# A nanobody against a Bacillota HPr domain

A phenylalanine on one of the target's helices marks this binding site, with a leucine and a methionine close by and a loop running on from them. The target is an HPr domain-containing protein from Bacillota, and the binder is a nanobody. All structures and binding effects here are computed, and none is measured.

Target sequence: MRTTKYIYLNPSDVQNFVHAAEHCDFDIDIANDRYGRYVVDAKSFLGVMGLDLRGRLAVSYNGYDEAFEQFLNSRQMAV

Starting nanobody: QVQLVESGGGLVQAGDSLRVSCAGSGFSPSFPFSGWFRQAPGKEREFVASINRRDITNYADSVRGRFTISRDNAESMMYLQMNSLKPEDTAVYYCAAANRKNVTTSGWKDLDYWGQGTQVTVSS

Predicted structure:
């Protein structure tokens, strides 16, 4: 089943996000929620840094990795 | 062969403005990534600002609202306008760029091109 999570990343967090994504043995897509037409490989630092990181990011994948899930949970915004 | 050179650093007082520039042979500010980093004495180099070829900009929280990254494609220049400078902005400022997507790049340390740095000193 395809999972979509919504997060915010400070630019200083991008390197850690990419490292967590690289540990996954499945593809991970990331895009600005409002601009969804530019889907980027979450395993590419240069790709992720091309997104407007002030906006909410949609992270989409089909698979499970515990460390990646913990990273995403720590970056999800509380209401 | 791309080589980057920063200029425009100097000594200023808190509250002042300063603009640093990045240029180089073979440099194009329409590269997939162009950005500024800084390193204060005894600290690790940190991200400051970036711009991609589509003019999407990102800033470190510590400089957002005070610093503006920009570029001039015709002159092959990238700039960092620094307003409302604080003593904690004191650092060597480096420009950096990447010409292509690098599938093995997992962080800013692996960017293709780096300048030598320009010193910015902000006295209180």
């Amino acid at each position: 089943m395809r999972t979509t999570k919504y997060i915010y990343l400070n630019p200083s967090d991008v390197q850690n996000f990419v490292h967590a994504a690289e540990h996954c043995d499945f593809d991970i897509d990331i895009a600005n929620d409002r601009y969804g037409r530019y889907v980027v490989d979450a395993k590419s630092f240069l790709g992720v840094m091309g997104l407007d990181l002030r906006g909410r990011l949609a992270v989409s994948y089909n698979g499970y990795d515990e460390a990646f899930e913990q990273f995403l949970n720590s970056r999800q915004m509380a209401v | 062969q791309v080589q980057l050179v920063e200029s425009g650093g100097g000594l200023v007082q808190a509250g002042d403005s300063l603009r640093v520039s990045c240029a180089g042979s073979g440099f194009s500010p329409s590269f997939p990534f162009s950005g500024w980093f800084r390193q204060a004495p005894g600290k690790e180099r940190e991200f400051v600002a970036s711009i991609n070829r589509r003019d999407i900009t990102n800033y470190a929280d510590s400089v957002r609202g005070r610093f503006t990254i920009s570029r001039d494609n015709a002159e092959s220049m990238m700039y960092l306008q620094m307003n409302s400078l604080k003593p904690e902005d004191t650092a060597v400022y480096y420009c950096a760029a990447a010409n292509r997507k690098n599938v093995t790049t997992s962080g800013w340390k692996d960017l293709d091109y780096w300048g030598q740095g320009t010193q910015v000193t902000v006295s209180s």

Numbering is sequential along each chain, with no antibody scheme applied. At the start, the binder's CDR1 and CDR3 cover the target's Phe45, Leu46 and Met49, while CDR2 follows the stretch from Met49 to Leu53. Each trial edits the incumbent, the best design so far.

## CDR3 at the target's Phe45

Trial 1 puts T105E+W108L on the target, a probable impairment. The binder's Thr105 and Trp108 both rest against the target's Phe45, and the backbone of Trp108 hydrogen-bonds to Gln15. The variant cannot be placed reliably, but a charge beside an oily patch and the loss of an aromatic ring are both plausible costs.

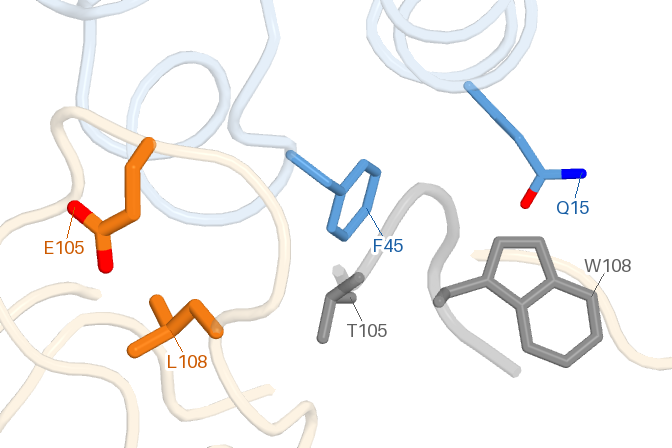
T105E+W108L overlaid on the earlier pose near Gln15 and Phe45, with old side chains gray, new ones orange and target residues blue. The close-ups each come from a single predicted structure, whose polar contacts are dashed; the text follows the consensus of the predictions, so the two can differ.

In trial 2, it would seem that R100Y+W108F leaves predicted affinity much lower. The binder's Arg100 only grazes the target's Leu46, and phenylalanine keeps a ring at 108. With no dependable pose, the contacts cannot explain the loss.

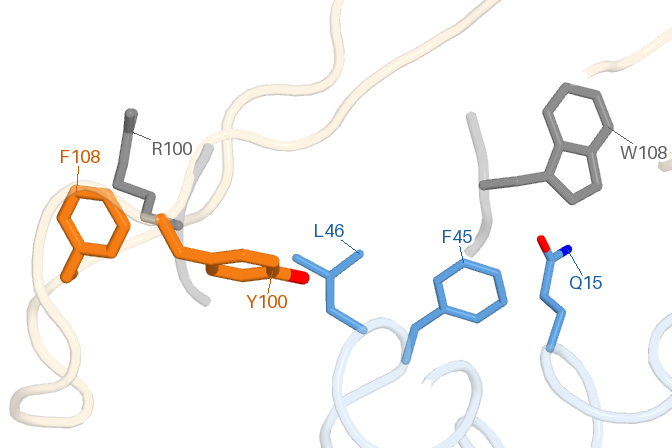
R100Y+W108F overlaid on the earlier pose, with the target's Gln15, Phe45 and Leu46.

## CDR2 along the target's loop

After N52T+K101R in trial 3, the binder is predicted to roughly match the incumbent in affinity. Its Asn52 hydrogen-bonds to the backbone of the target's Gly50, whereas threonine merely brushes Met49 and Gly50. In CDR3, Arg101 loses the lysine's faint contacts. The hydrogen bond appears dispensable here, and the starting design stays.

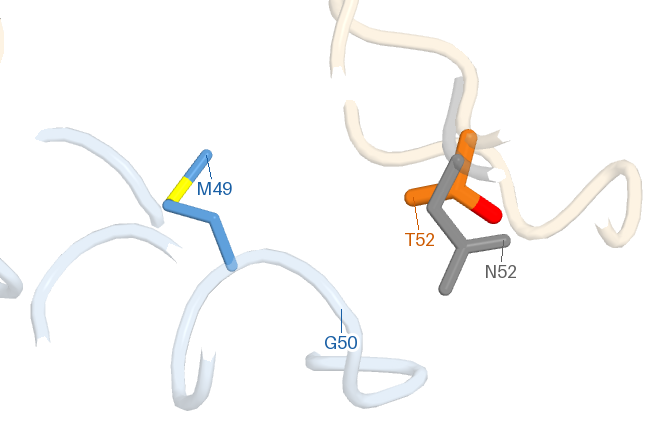
N52T beside the target's Met49 and Gly50.

Trial 4, R54E+N58K, is a probable large impairment, with no trustworthy pose. The binder's Arg54 lies against the target's Tyr38, and its Asn58 hydrogen-bonds to the backbone of Met49, Leu51 and Leu53. An amide both donates and accepts hydrogen bonds, which lysine cannot do, though the charge reversal at 54 may also contribute.

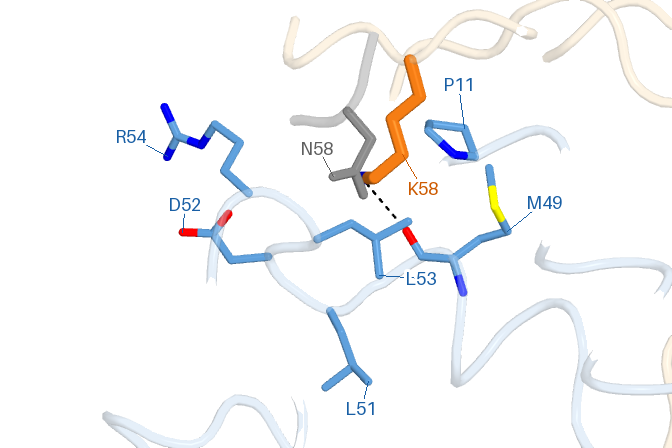
N58K near the target's Pro11, Met49 and Leu51 through Arg54.

In trial 5, N58S+W108L appears to leave modelled affinity far lower. Serine is probably too short to bridge the target backbone as Asn58 does, and leucine again removes the ring beside the target's Phe45. The pose is too uncertain to separate these effects.

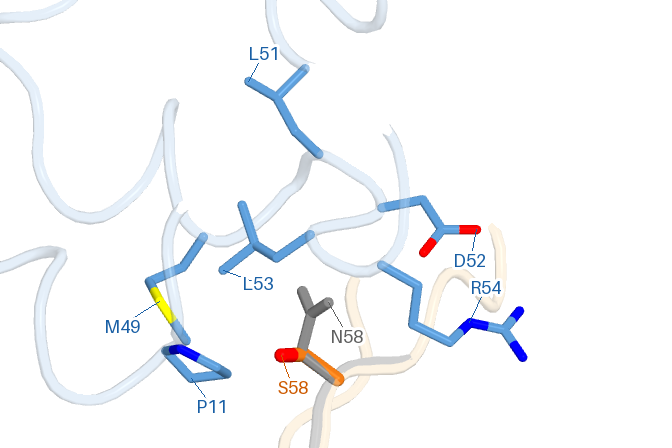
N58S overlaid on the earlier pose, with the target's Pro11, Met49 and Leu51 through Arg54.

After I56D+R100I in trial 6, the binder is expected to lose much of the incumbent's affinity, and no convincing pose emerges. Its Ile56 sits against the target's Gly50, Leu51 and Asp52, so an aspartate there could meet a like charge. Replacing Arg100 may matter too, despite its light contact.

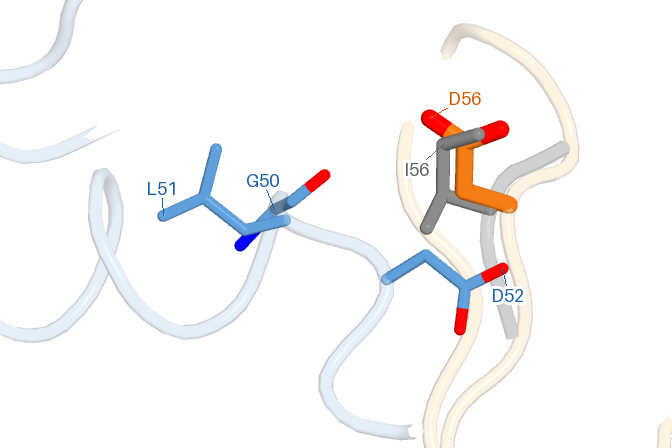
I56D overlaid on the earlier pose, with the target's Gly50, Leu51 and Asp52.

## Around the hydrophobic patch

Trial 7, V103R+S106R, is a probable improvement. In CDR3, Ser106 only skims the target's Gln15 and Phe45, while Arg106 reaches Glu22 and forms a salt bridge. Position 103 makes no lasting contact either way, and the binder's Ile56 slips off Gly50 and Leu51. The charge pair is the likeliest explanation, though it is not tested alone. Both arginines carry forward.

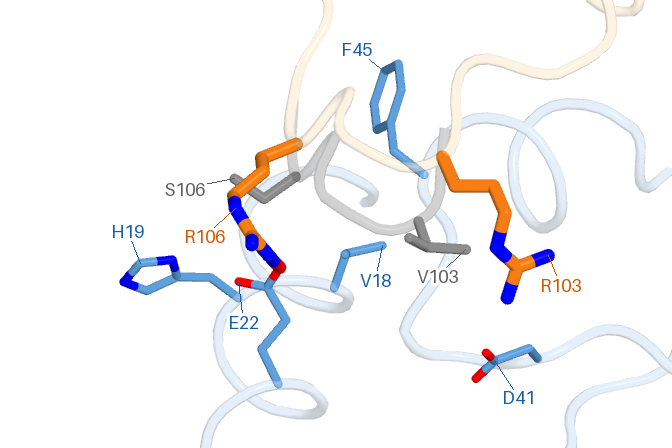
V103R+S106R with the target's Val18, His19, Glu22, Asp41 and Phe45.

In trial 8, S50G+N58Q+Y59F seems to leave predicted affinity much lower, without a reliable pose. The binder's Ser50 and Tyr59 lightly touch the target's Met49 and Pro11, respectively. Glutamine keeps the amide of Asn58 but adds a carbon, which may misalign its hydrogen bonds. Glycine could also loosen CDR2.

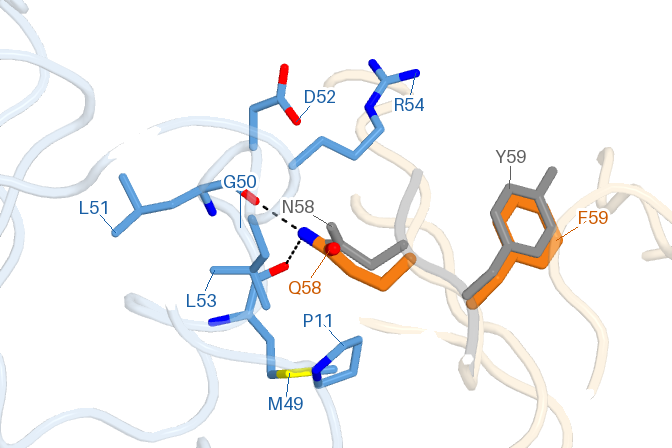
N58Q+Y59F near the target's Pro11 and Met49 through Arg54.

After S50I+N99D+R106N in trial 9, computed affinity falls far below the incumbent's. Asparagine at 106 cannot form the salt bridge to the target's Glu22, and isoleucine may crowd Met49. The binder's Asn99 has no stable target contact to lose. Without a credible pose, the cause stays open.

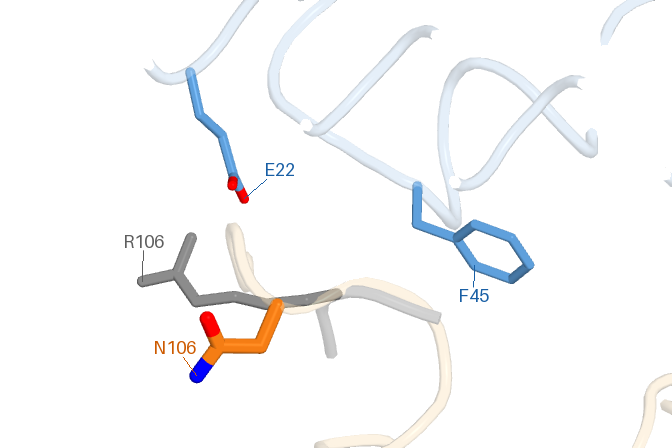
R106N with the target's Glu22 and Phe45.

## The target's Phe45 and Leu46

Trial 10, T57I+W108F, is a probable large impairment. The binder's Thr57 in CDR2 has no consistent target contact, while Trp108 now lies against the target's Ser12 as well as Phe45. The variant does not settle into a clear pose, so neither edit can be singled out.

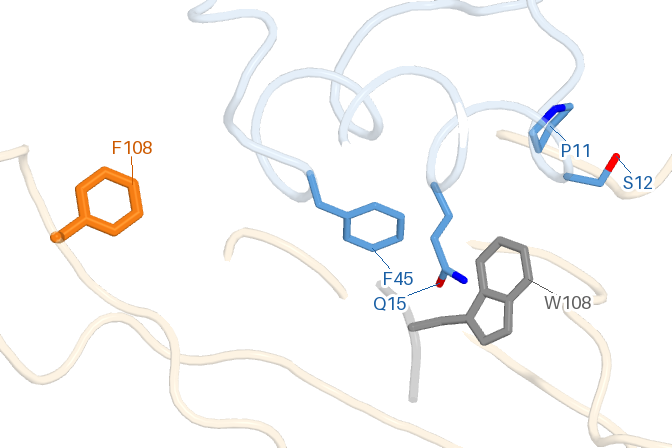
W108F overlaid on the earlier pose, with the target's Pro11, Ser12, Gln15 and Phe45.

In trial 11, it would seem that P32I+T105A+W108F leaves predicted affinity much higher. In CDR1, Ile32 presses against the target's Leu46, which proline only grazed. Ala105 keeps Leu46 but leaves Phe45. Phe108 gives up Ser12 and the Gln15 hydrogen bond, and lies against Phe45 and Met49. The binder's Asn102 also reaches Leu46, while Arg106 packs less on Glu22 but keeps its salt bridge.

Better hydrophobic fit is a reasonable inference. Since W108F also appears in two losing variants, its value may depend on its partners. All three edits carry forward.

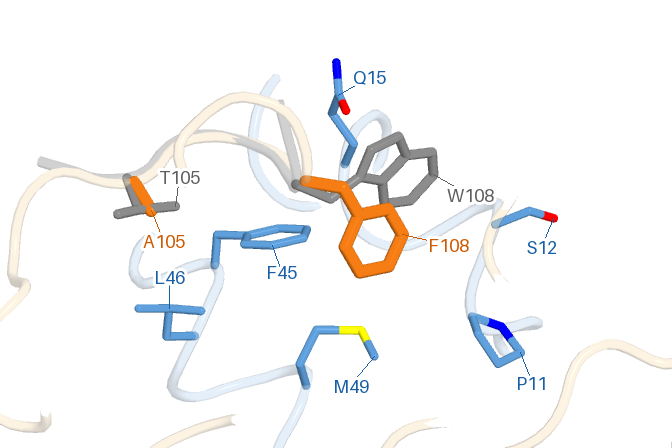
T105A+W108F with the target's Pro11, Ser12, Gln15, Phe45, Leu46 and Met49.

## The target's Tyr38, Gly50 and Asp52

After S50D+R54Y in trial 12, the binder is predicted to lose heavily in affinity, and its placement becomes uncertain. Aspartate brings a charge near the target's nonpolar Met49, and tyrosine replaces the binder arginine that lies against Tyr38. Either could be costly.

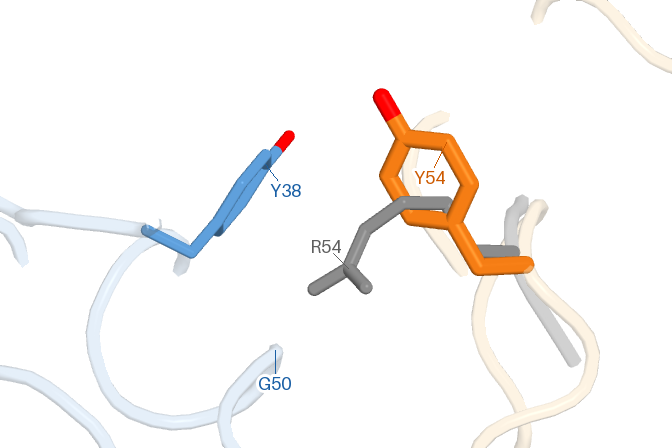
R54Y overlaid on the earlier pose, with the target's Tyr38 and Gly50.

Trial 13, N52H+A105F, is a probable impairment. The binder's His52 still touches the target's Gly50 but loses the hydrogen bond. Phe105 adds contact with Phe45 and Ile56 regains Gly50, while Asn102 comes off Leu46. Because threonine at 52 is tolerated without that bond, added bulk at either position is the likelier problem.

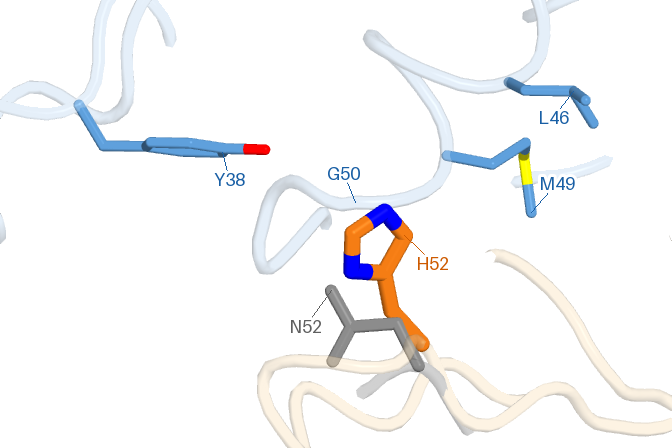
N52H with the target's Tyr38, Leu46, Met49 and Gly50.

In trial 14, I56V+Y59L appears to leave modelled affinity about where it was. The binder's Val56 meets the target's Asp52 as isoleucine does, and Leu59 skims Pro11 as tyrosine does. These smaller nonpolar side chains seem sufficient, but the incumbent stays.

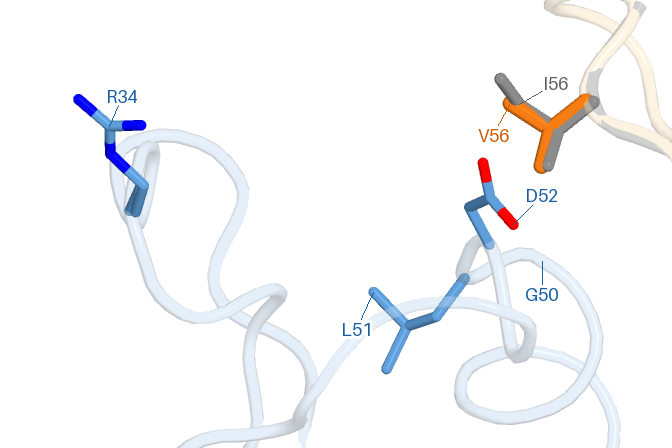
I56V with the target's Arg34, Gly50, Leu51 and Asp52.

## CDR1 and CDR3 on the target's helices

After I32T+T57D+G107D in trial 15, expected affinity drops far below the incumbent's. The binder's Thr32 no longer holds the target's Leu46. Asp57 grazes the target's Arg54 instead of Asp52, and Asp107 brushes Gln15 and Phe45 as glycine does. The pose moves, parting the binder's Arg64 from the target's Arg54. Lost hydrophobic cover and added negative charge may both contribute.

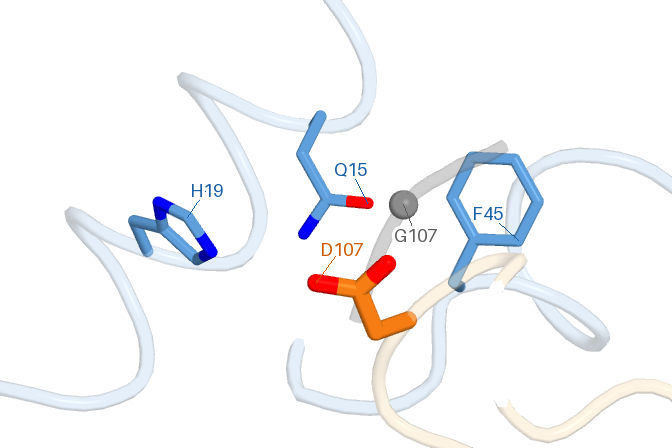
G107D with the target's Gln15, His19 and Phe45.

Trial 16, I32A+R53W+R106S, is a probable large impairment. The binder's Ala32 scarcely reaches the target's Leu46, Ser106 gives up the Glu22 salt bridge, and the pose changes. Position 53 in CDR2 makes no regular contact either way. The result fits a role for both Ile32 and Arg106 without isolating either.

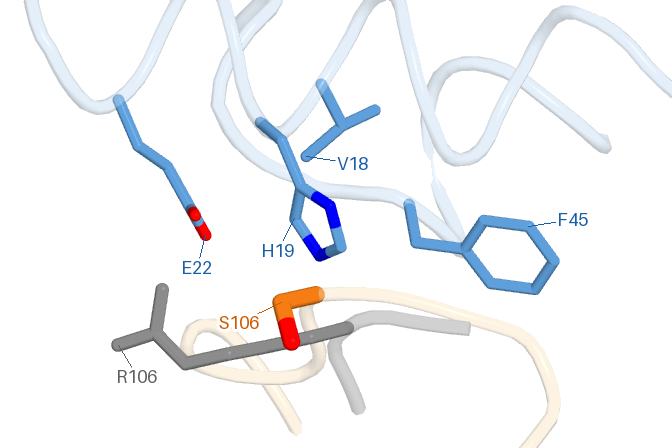
R106S with the target's Val18, His19, Glu22 and Phe45.

## What the target wants from a binder

The best design is that of trial 11, carrying P32I+V103R+T105A+S106R+W108F. It is predicted to bind far better than the start, with moderate confidence in the modelled interface.

Final nanobody: QVQLVESGGGLVQAGDSLRVSCAGSGFSPSFIFSGWFRQAPGKEREFVASINRRDITNYADSVRGRFTISRDNAESMMYLQMNSLKPEDTAVYYCAAANRKNRTARGFKDLDYWGQGTQVTVSS

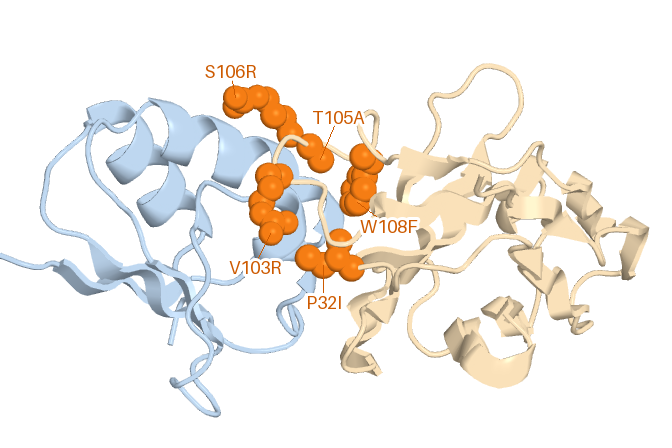
The final complex, with the target pale blue, the binder pale orange and side chains that differ from the start as orange spheres.

The predictions favor close nonpolar cover over the target's Phe45, Leu46 and Met49. On the binder, that means isoleucine at 32, a small residue at 105 and an aromatic ring at 108, alongside the unedited Phe33, Phe47 and Ala98. They also favor an arginine at 106 to reach the target's Glu22, and asparagine at 58 to hydrogen-bond to the loop backbone. The binder's position 56 accepts isoleucine or valine, 52 asparagine or threonine, and 59 tyrosine or leucine.

The predictions disfavor bulk at binder position 105, a smaller or polar residue in place of Ile32, and acidic side chains beside the hydrophobic patch or the target's Asp52. Every variant that replaces the binder's Ser50, Arg54, Thr57, Asn58 or Arg100 fares much worse, so these are best kept. Since every trial combines edits, each of these preferences remains an inference.